The target is a DUF669 domain-containing protein from Eubacteriales.

Target sequence: MSDFENKEIGWDEEINNEGQDFEPLPAGAYEFTVASMERARFQGSEKMAACNMANLELLVTDKDGNERKVFDSLYLNTKAEWRLSQFFLSIGQKKKGEPLRPNWNEVPGSAGKVELIVNSYTDKNGNPKRNNKVSKYLPYEPKKFTAGNF

Starting minibinder: SDEERRAEILREVFLEAMIERGRLAEGAEMSPPQRELYEIFVDVFEAYDAGSRRPLDSAAPEAEFTERARLFVNSMLDEILDQ

Every structure and outcome here comes from a computer prediction, not a laboratory measurement.

## Round 1: Val44 and Arg54

Does the binder variant p.Val44Met/p.Arg54Leu hold the target more tightly than the starting design? No, it is predicted to bind far less tightly.

In the starting binder, our first running best, Val44 on helix 2 rests against target Lys79, while the loop residue Arg54 lies against target Ser120 and Tyr121. The variant cannot be placed reliably on the target, so its contacts are unknown and neither mutation can be singled out.

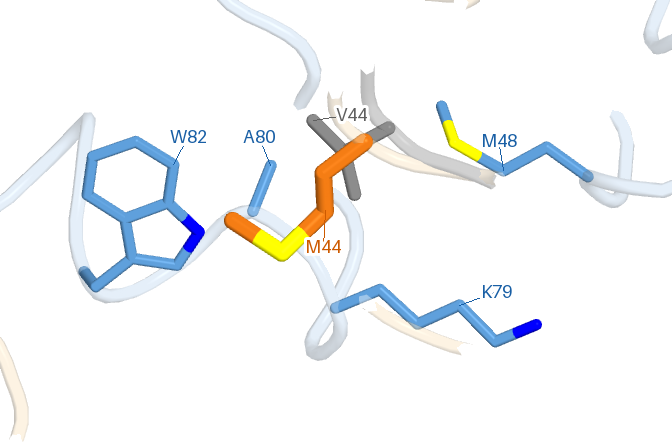
p.Val44Met is overlaid on the earlier pose near target Met48, Lys79, Ala80 and Trp82, with the old side chain gray, the new one orange and target residues blue. Only one of the repeated predictions is pictured each time, with dashes for its possible hydrogen bonds; the text follows the consensus of the predictions, so the two can differ.

## Round 2: Asp82

Is p.Asp82Ala an upgrade or a downgrade for binding? Neither: it is computed to be a sideways move.

This binder loop position makes no lasting contact with the target as aspartate or alanine, which probably explains why losing its charge matters so little. The starting design stays.

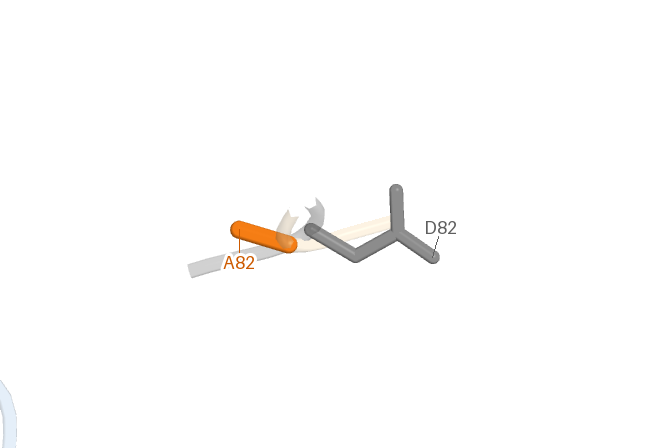
p.Asp82Ala is shown with no target residue near enough to draw.

## Round 3: Arg68 and Ser75

Which binds more strongly, p.Arg68Tyr/p.Ser75Met or the running best? The running best, by a wide predicted margin.

On binder helix 3, Tyr68 keeps arginine's contact with target Ile117 and adds target Lys133. Met75 still touches target Lys136 and reaches Trp82, but gives up serine's hydrogen bond to target Gln86. Binder Glu79 also loses touch with Gln86, so the added packing may be poor compensation for leaving that glutamine.

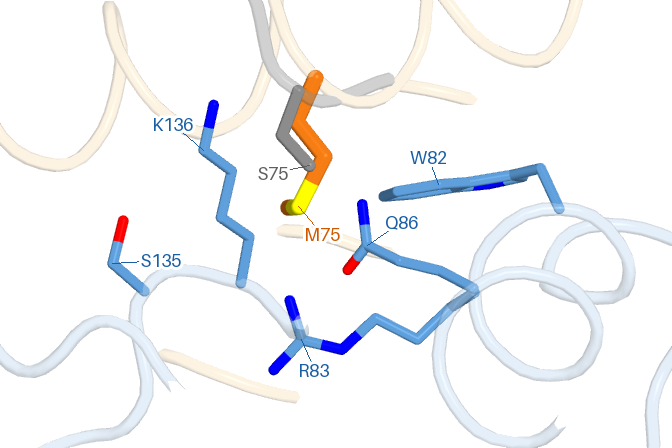
p.Ser75Met appears with target Trp82, Gln86 and Lys136.

## Round 4: Arg68 and Met76

Does p.Arg68Lys/p.Met76Gln tighten binding? No, the prediction is much weaker binding.

Binder Arg68 normally leans on target Ile117, and binder Met76 on target Trp82. Lysine keeps the charge with less reach, while glutamine brings a polar amide to a spot facing an aromatic ring. Either could hurt, but there is no trustworthy model of the complex to consult.

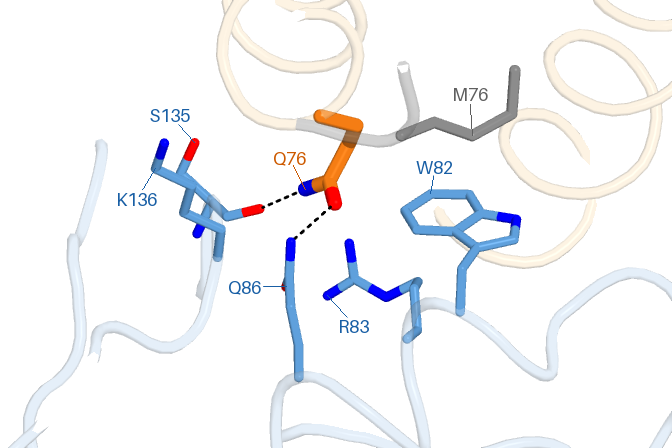
p.Met76Gln is shown near target Trp82, Arg83 and Gln86.

## Round 5: Met76 and Gln83

Is p.Met76Phe/p.Gln83Ile a step up or down? A large step down in predicted binding.

Binder Phe76 sits against target Trp82, as methionine did. At the binder's tail, Gln83 only grazes target Lys96, and Ile83 finds no steady partner. These small contact changes do not explain so large a drop.

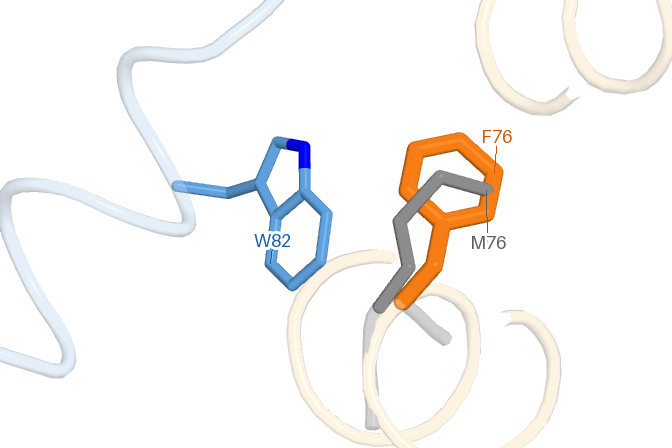
p.Met76Phe is drawn beside target Trp82.

## Round 6: Val44 and Phe72

How does p.Val44Leu/p.Phe72Leu rank against the running best? The running best is expected to bind far more strongly.

The mutations enlarge binder Val44, next to target Lys79, and remove the ring that binder Phe72 sets against target Trp82. Both sites stay hydrophobic, yet no dependable binding arrangement emerges. Shape seems to matter in at least one of them.

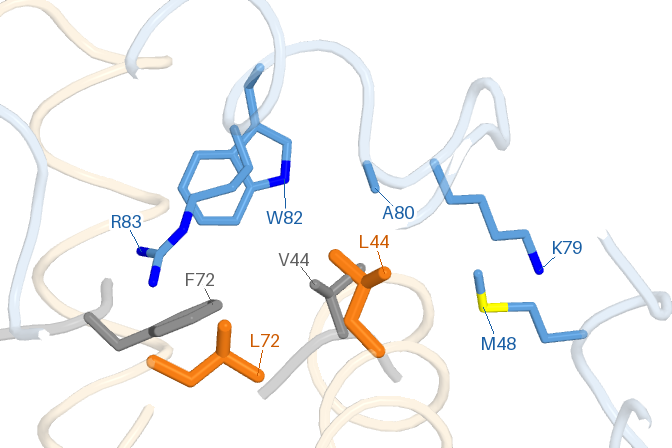
p.Val44Leu/p.Phe72Leu is shown with target Lys79, Ala80 and Trp82.

## Round 7: Glu64

Does p.Glu64Arg bind more tightly than the running best? No, its modelled binding is far weaker.

Glu64, on binder helix 3, just brushes target Ser120. Arginine makes fuller contact there, but elsewhere binder Tyr48 loses its backbone hydrogen bond to target Lys133. The longer, oppositely charged side chain may unsettle the interface beyond its own neighborhood.

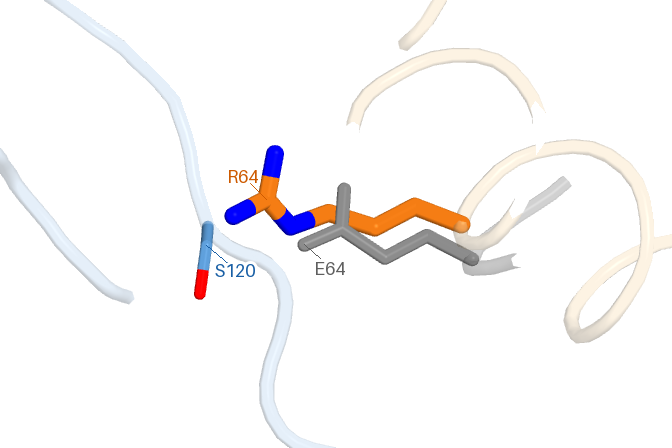
p.Glu64Arg appears beside target Ser120.

## Round 8: Tyr48 and Leu71

Is p.Tyr48Glu/p.Leu71Phe an upgrade or a downgrade? A severe downgrade in computed binding.

Tyr48, on binder helix 2, nestles against target Ser73, Tyr75 and Arg83 and hydrogen-bonds to the Ser73 backbone. Binder Leu71 only skims target Ile117 and Ser135. The variant has no credible docked structure. Trading a well-packed ring for a charge is a plausible cause, though the bulkier Phe71 could contribute.

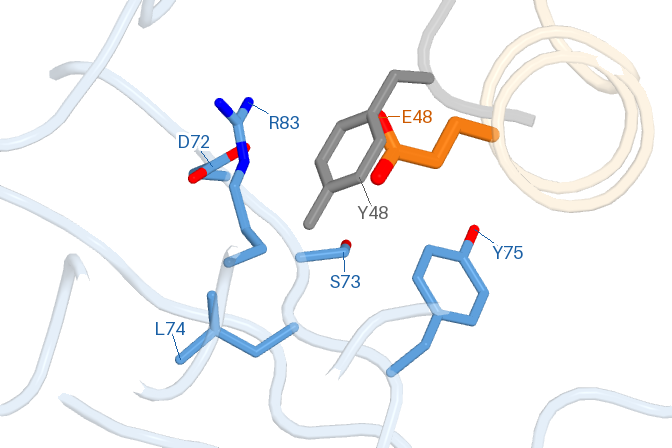
p.Tyr48Glu is drawn among target Ser73, Tyr75 and Arg83.

## Round 9: Glu79 and Ile80

Which holds the target more strongly, p.Glu79Ile/p.Ile80Met or the running best? The prediction heavily favors the running best.

Both original residues, near the end of binder helix 3, touch target Trp82, and Glu79 also meets target Gln86. The mutations add a branch near the backbone at position 79 and remove one at 80. That could spoil the fit, but the modelled complex is too uncertain to show how.

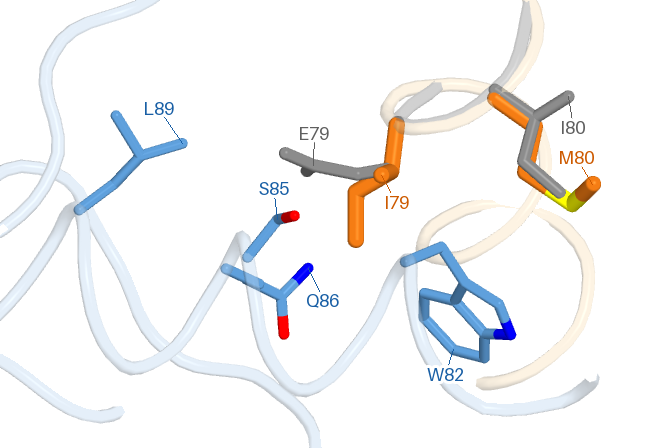
p.Glu79Ile/p.Ile80Met is overlaid on the earlier pose beside target Trp82, Ser85, Gln86 and Leu89.

## Round 10: Glu79

Does p.Glu79Met bind more tightly than the running best? Yes, it is predicted to bind more tightly.

Binder Met79 keeps glutamate's contacts with target Trp82 and Gln86 and extends to target Ser85. Methionine is similarly long and flexible but uncharged, which probably suits a surface beside a tryptophan ring. This variant becomes the running best.

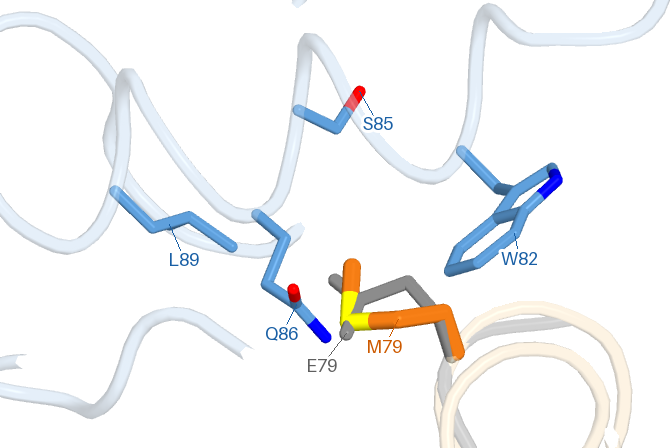
p.Glu79Met is shown with target Trp82, Ser85, Gln86 and Leu89.

## Round 11: Ala47

Does p.Ala47Pro move binding forward or backward? Far backward, according to the prediction.

Ala47, on binder helix 2, touches target Met48 and Tyr75. Proline keeps the backbone hydrogen bond to Tyr75 but packs against target Phe42 and Met48, and the binder shifts. Binder Tyr48 loses its hydrogen bonds to target Ser73 and Lys133, and binder Ser52 its bond to target Asn119. Proline's rigid ring often strains a helix, which may explain the spreading damage.

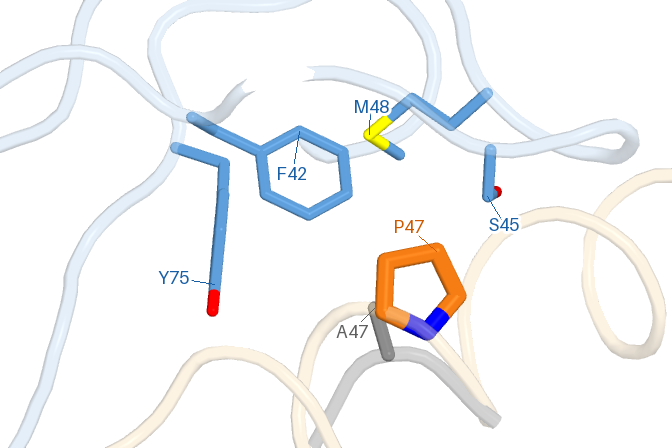
p.Ala47Pro appears with target Phe42, Met48 and Tyr75.

## Round 12: Arg68 and Ile80

Between p.Arg68Leu/p.Ile80Val and the running best, which binds more strongly? The running best has the stronger computed binding.

The shorter binder side chains keep their partners: Leu68 touches target Ile117, and Val80 target Trp82. Binder Glu64 even gains a hydrogen bond to the target's Ser120 backbone, and binder Phe72 reaches target Arg83. The contacts leave this decline unexplained.

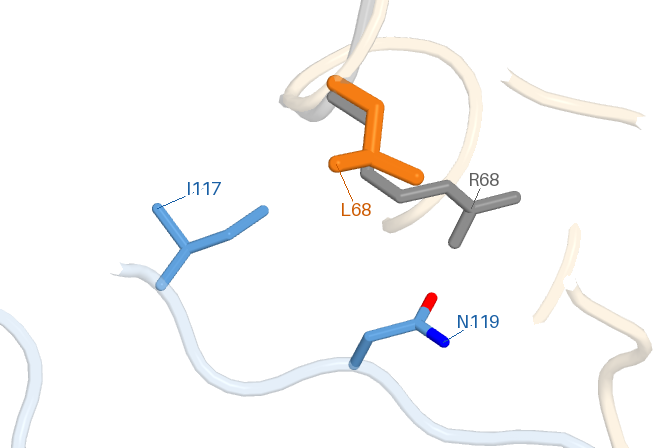
p.Arg68Leu is drawn near target Ile117 and Asn119.

## Round 13: Ala47 and Ile80

Does p.Ala47Ser/p.Ile80Leu give a tighter grip? No, the predicted grip is much looser.

Binder Ser47 still touches target Tyr75 but lacks alanine's backbone hydrogen bond to it, along with the contact to target Met48. Binder Leu80 stays against target Trp82. A hydroxyl may be unwelcome between methionine and tyrosine, although the reshaped side chain at 80 could share the blame.

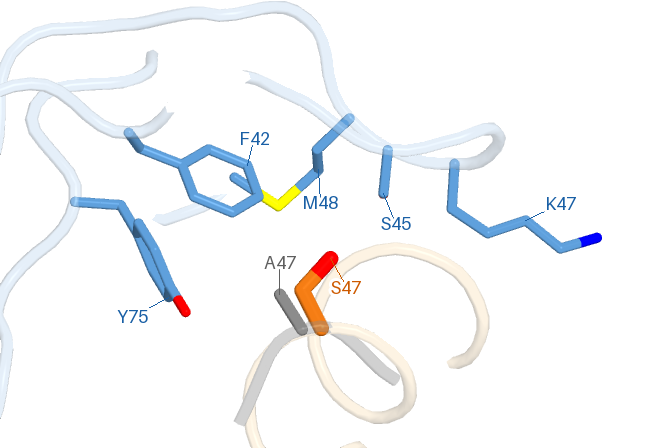
p.Ala47Ser is shown with target Phe42, Met48 and Tyr75.

## Round 14: Ser52 and Met79

Is p.Ser52Thr/p.Met79Leu an upgrade or a downgrade? A major downgrade in expected binding.

In the binder's loop, Ser52 hydrogen-bonds to target Asn119 and Lys133, while binder Met79 spans target Trp82, Ser85 and Gln86. Threonine's extra methyl might crowd the first site, or leucine's branched shape might misfit the second. With no convincing placement of the variant, both remain guesses.

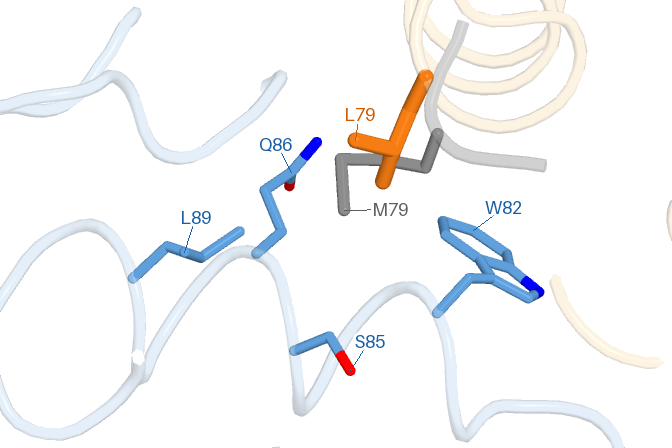
p.Met79Leu appears beside target Trp82, Ser85, Gln86 and Leu89.

## Round 15: Ala47 and Tyr48

Where does p.Ala47Trp/p.Tyr48Thr rank against the running best? Far below it in predicted binding strength.

Tryptophan adds great bulk where binder Ala47 fits against target Met48 and Tyr75. Threonine removes the binder ring that meets target Ser73, Tyr75 and Arg83. A clash next to a gap would be a reasonable explanation, but the variant yields no reliable complex to check.

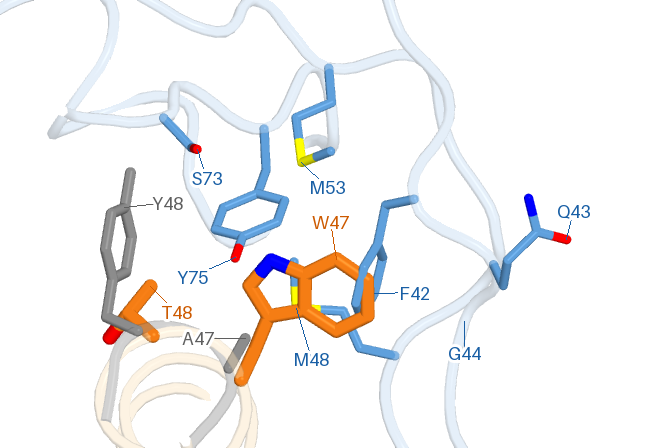
p.Ala47Trp/p.Tyr48Thr is overlaid on the earlier pose near target Phe42, Met48, Ser73 and Tyr75.

## Round 16: Tyr48 and Leu56

Does p.Tyr48Trp/p.Leu56Gly bind more tightly than the running best? Yes, its modelled binding is tighter.

Binder Trp48 leaves tyrosine's partners, target Ser73, Tyr75 and Arg83, to lie against target Ile117, Lys133 and Val134. It retains the backbone hydrogen bond to Lys133 and adds a bond to the Val134 backbone.

In the binder's loop, Leu56 has no steady partner, whereas Gly56 lightly touches target Thr122, Asp123 and Lys124. Binder Asp57 now meets target Tyr121 and hydrogen-bonds to the Lys124 backbone, while binder Ser58 pairs backbone to backbone with target Thr122. Glycine's flexibility may let the loop settle there, but neither mutation is tested alone. Both join Met79 in the running best.

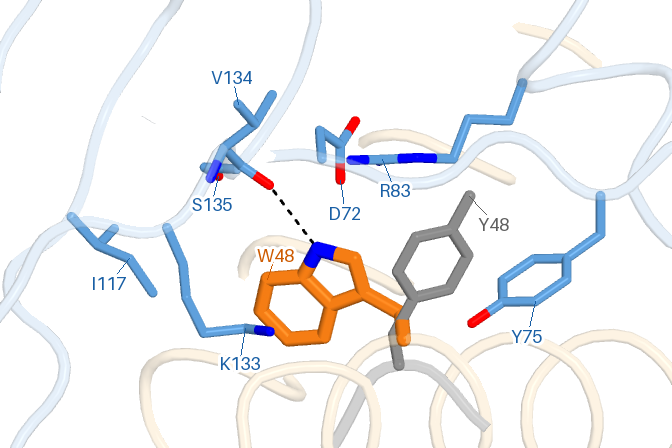
p.Tyr48Trp is shown with target Tyr75, Arg83, Ile117, Lys133 and Val134.

## Round 17: Asp57 and Glu64

Is p.Asp57Glu/p.Glu64Arg a step up or down? A step down in predicted binding.

Binder Glu57 still touches target Tyr121 and Asp123 but loses aspartate's hydrogen bond to the Lys124 backbone. In the running best, binder Glu64 rests on target Asn119 and Ser120, hydrogen-bonding to the latter's side chain and backbone. Arg64 keeps none of this, and binder Arg68 loses its bond to target Asn119. These polar contacts probably depend on side-chain length and chemistry.

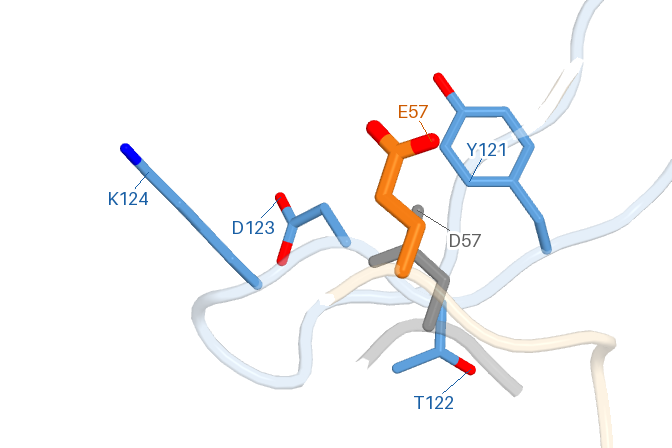
p.Asp57Glu is drawn beside target Tyr121, Thr122, Asp123 and Lys124.

## Round 18: Gly56

Which binds more strongly, p.Gly56Val or the running best? The running best is predicted to be stronger.

Binder Val56 grazes target Tyr121 instead of Thr122 through Lys124. Although binder Arg53 gains contact with target Phe71, binder Trp48 leaves target Ile117, and binder Ser52 and Asp57 lose their respective hydrogen bonds to target Lys133 and Lys124. This single mutation suggests that glycine itself helps, perhaps by allowing a loop shape that larger residues resist.

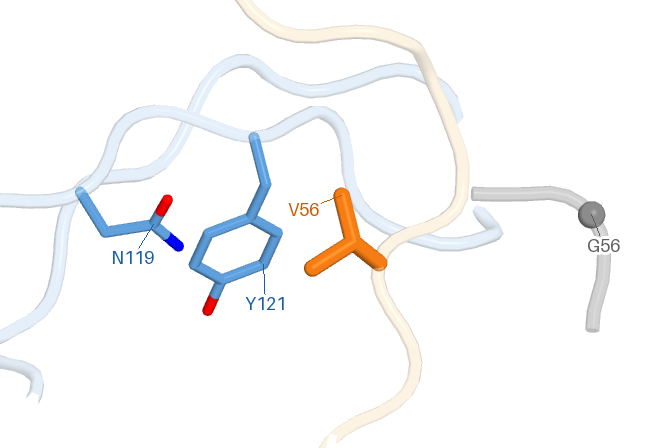
p.Gly56Val is shown near target Asn119 and Tyr121, with the old binder overlaid on the new pose.

## What the predictions favor

The best design overall is p.Tyr48Trp/p.Leu56Gly/p.Glu79Met. Its interface is confidently modelled, and its predicted binding is far better than the starting design's.

Final sequence: SDEERRAEILREVFLEAMIERGRLAEGAEMSPPQRELYEIFVDVFEAWDAGSRRPGDSAAPEAEFTERARLFVNSMLDMILDQ

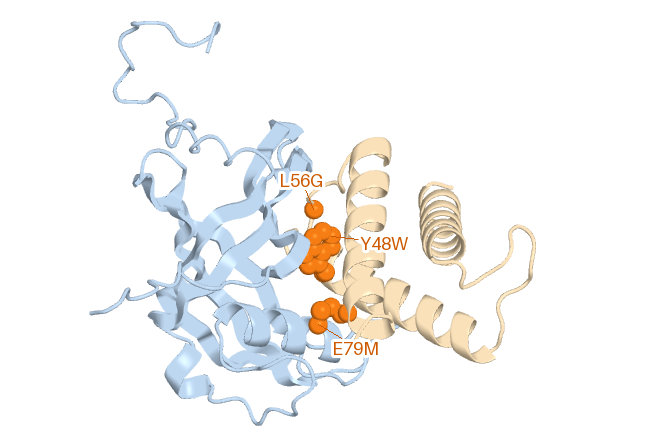
The whole final complex has the target in pale blue and the binder in pale orange, with side chains that differ from the start as orange spheres.

The predictions favor a hydrophobic cluster around target Trp82, built from binder Phe72, Met76, Met79 and Ile80, with binder Ser75 hydrogen-bonding to target Gln86. Position 79 does best with long, unbranched, uncharged methionine. Other hydrophobic swaps in this cluster all fare worse, though each comes with a second mutation.

On binder helix 2, they favor small Ala47 against target Tyr75 and a large aromatic at 48, with tryptophan reaching target Ile117, Lys133 and Val134. Binder Ile40 and Val44 rest on target Lys79, while binder Asp43 and Glu46, neither ever varied, form salt bridges to target Lys79 and Lys47 respectively.

Along target Asn119 through Lys124, the favored binder has flexible Gly56 and hydrogen bonds from Asp57, the Ser58 backbone, Glu64 and Arg68, while its Ser52 holds target Lys133. The clearest things to avoid in the binder are proline at 47, valine at 56 and arginine at 64. Paired mutations also argue against losing the ring at 48, or assuming that a chemically similar side chain will fit equally well.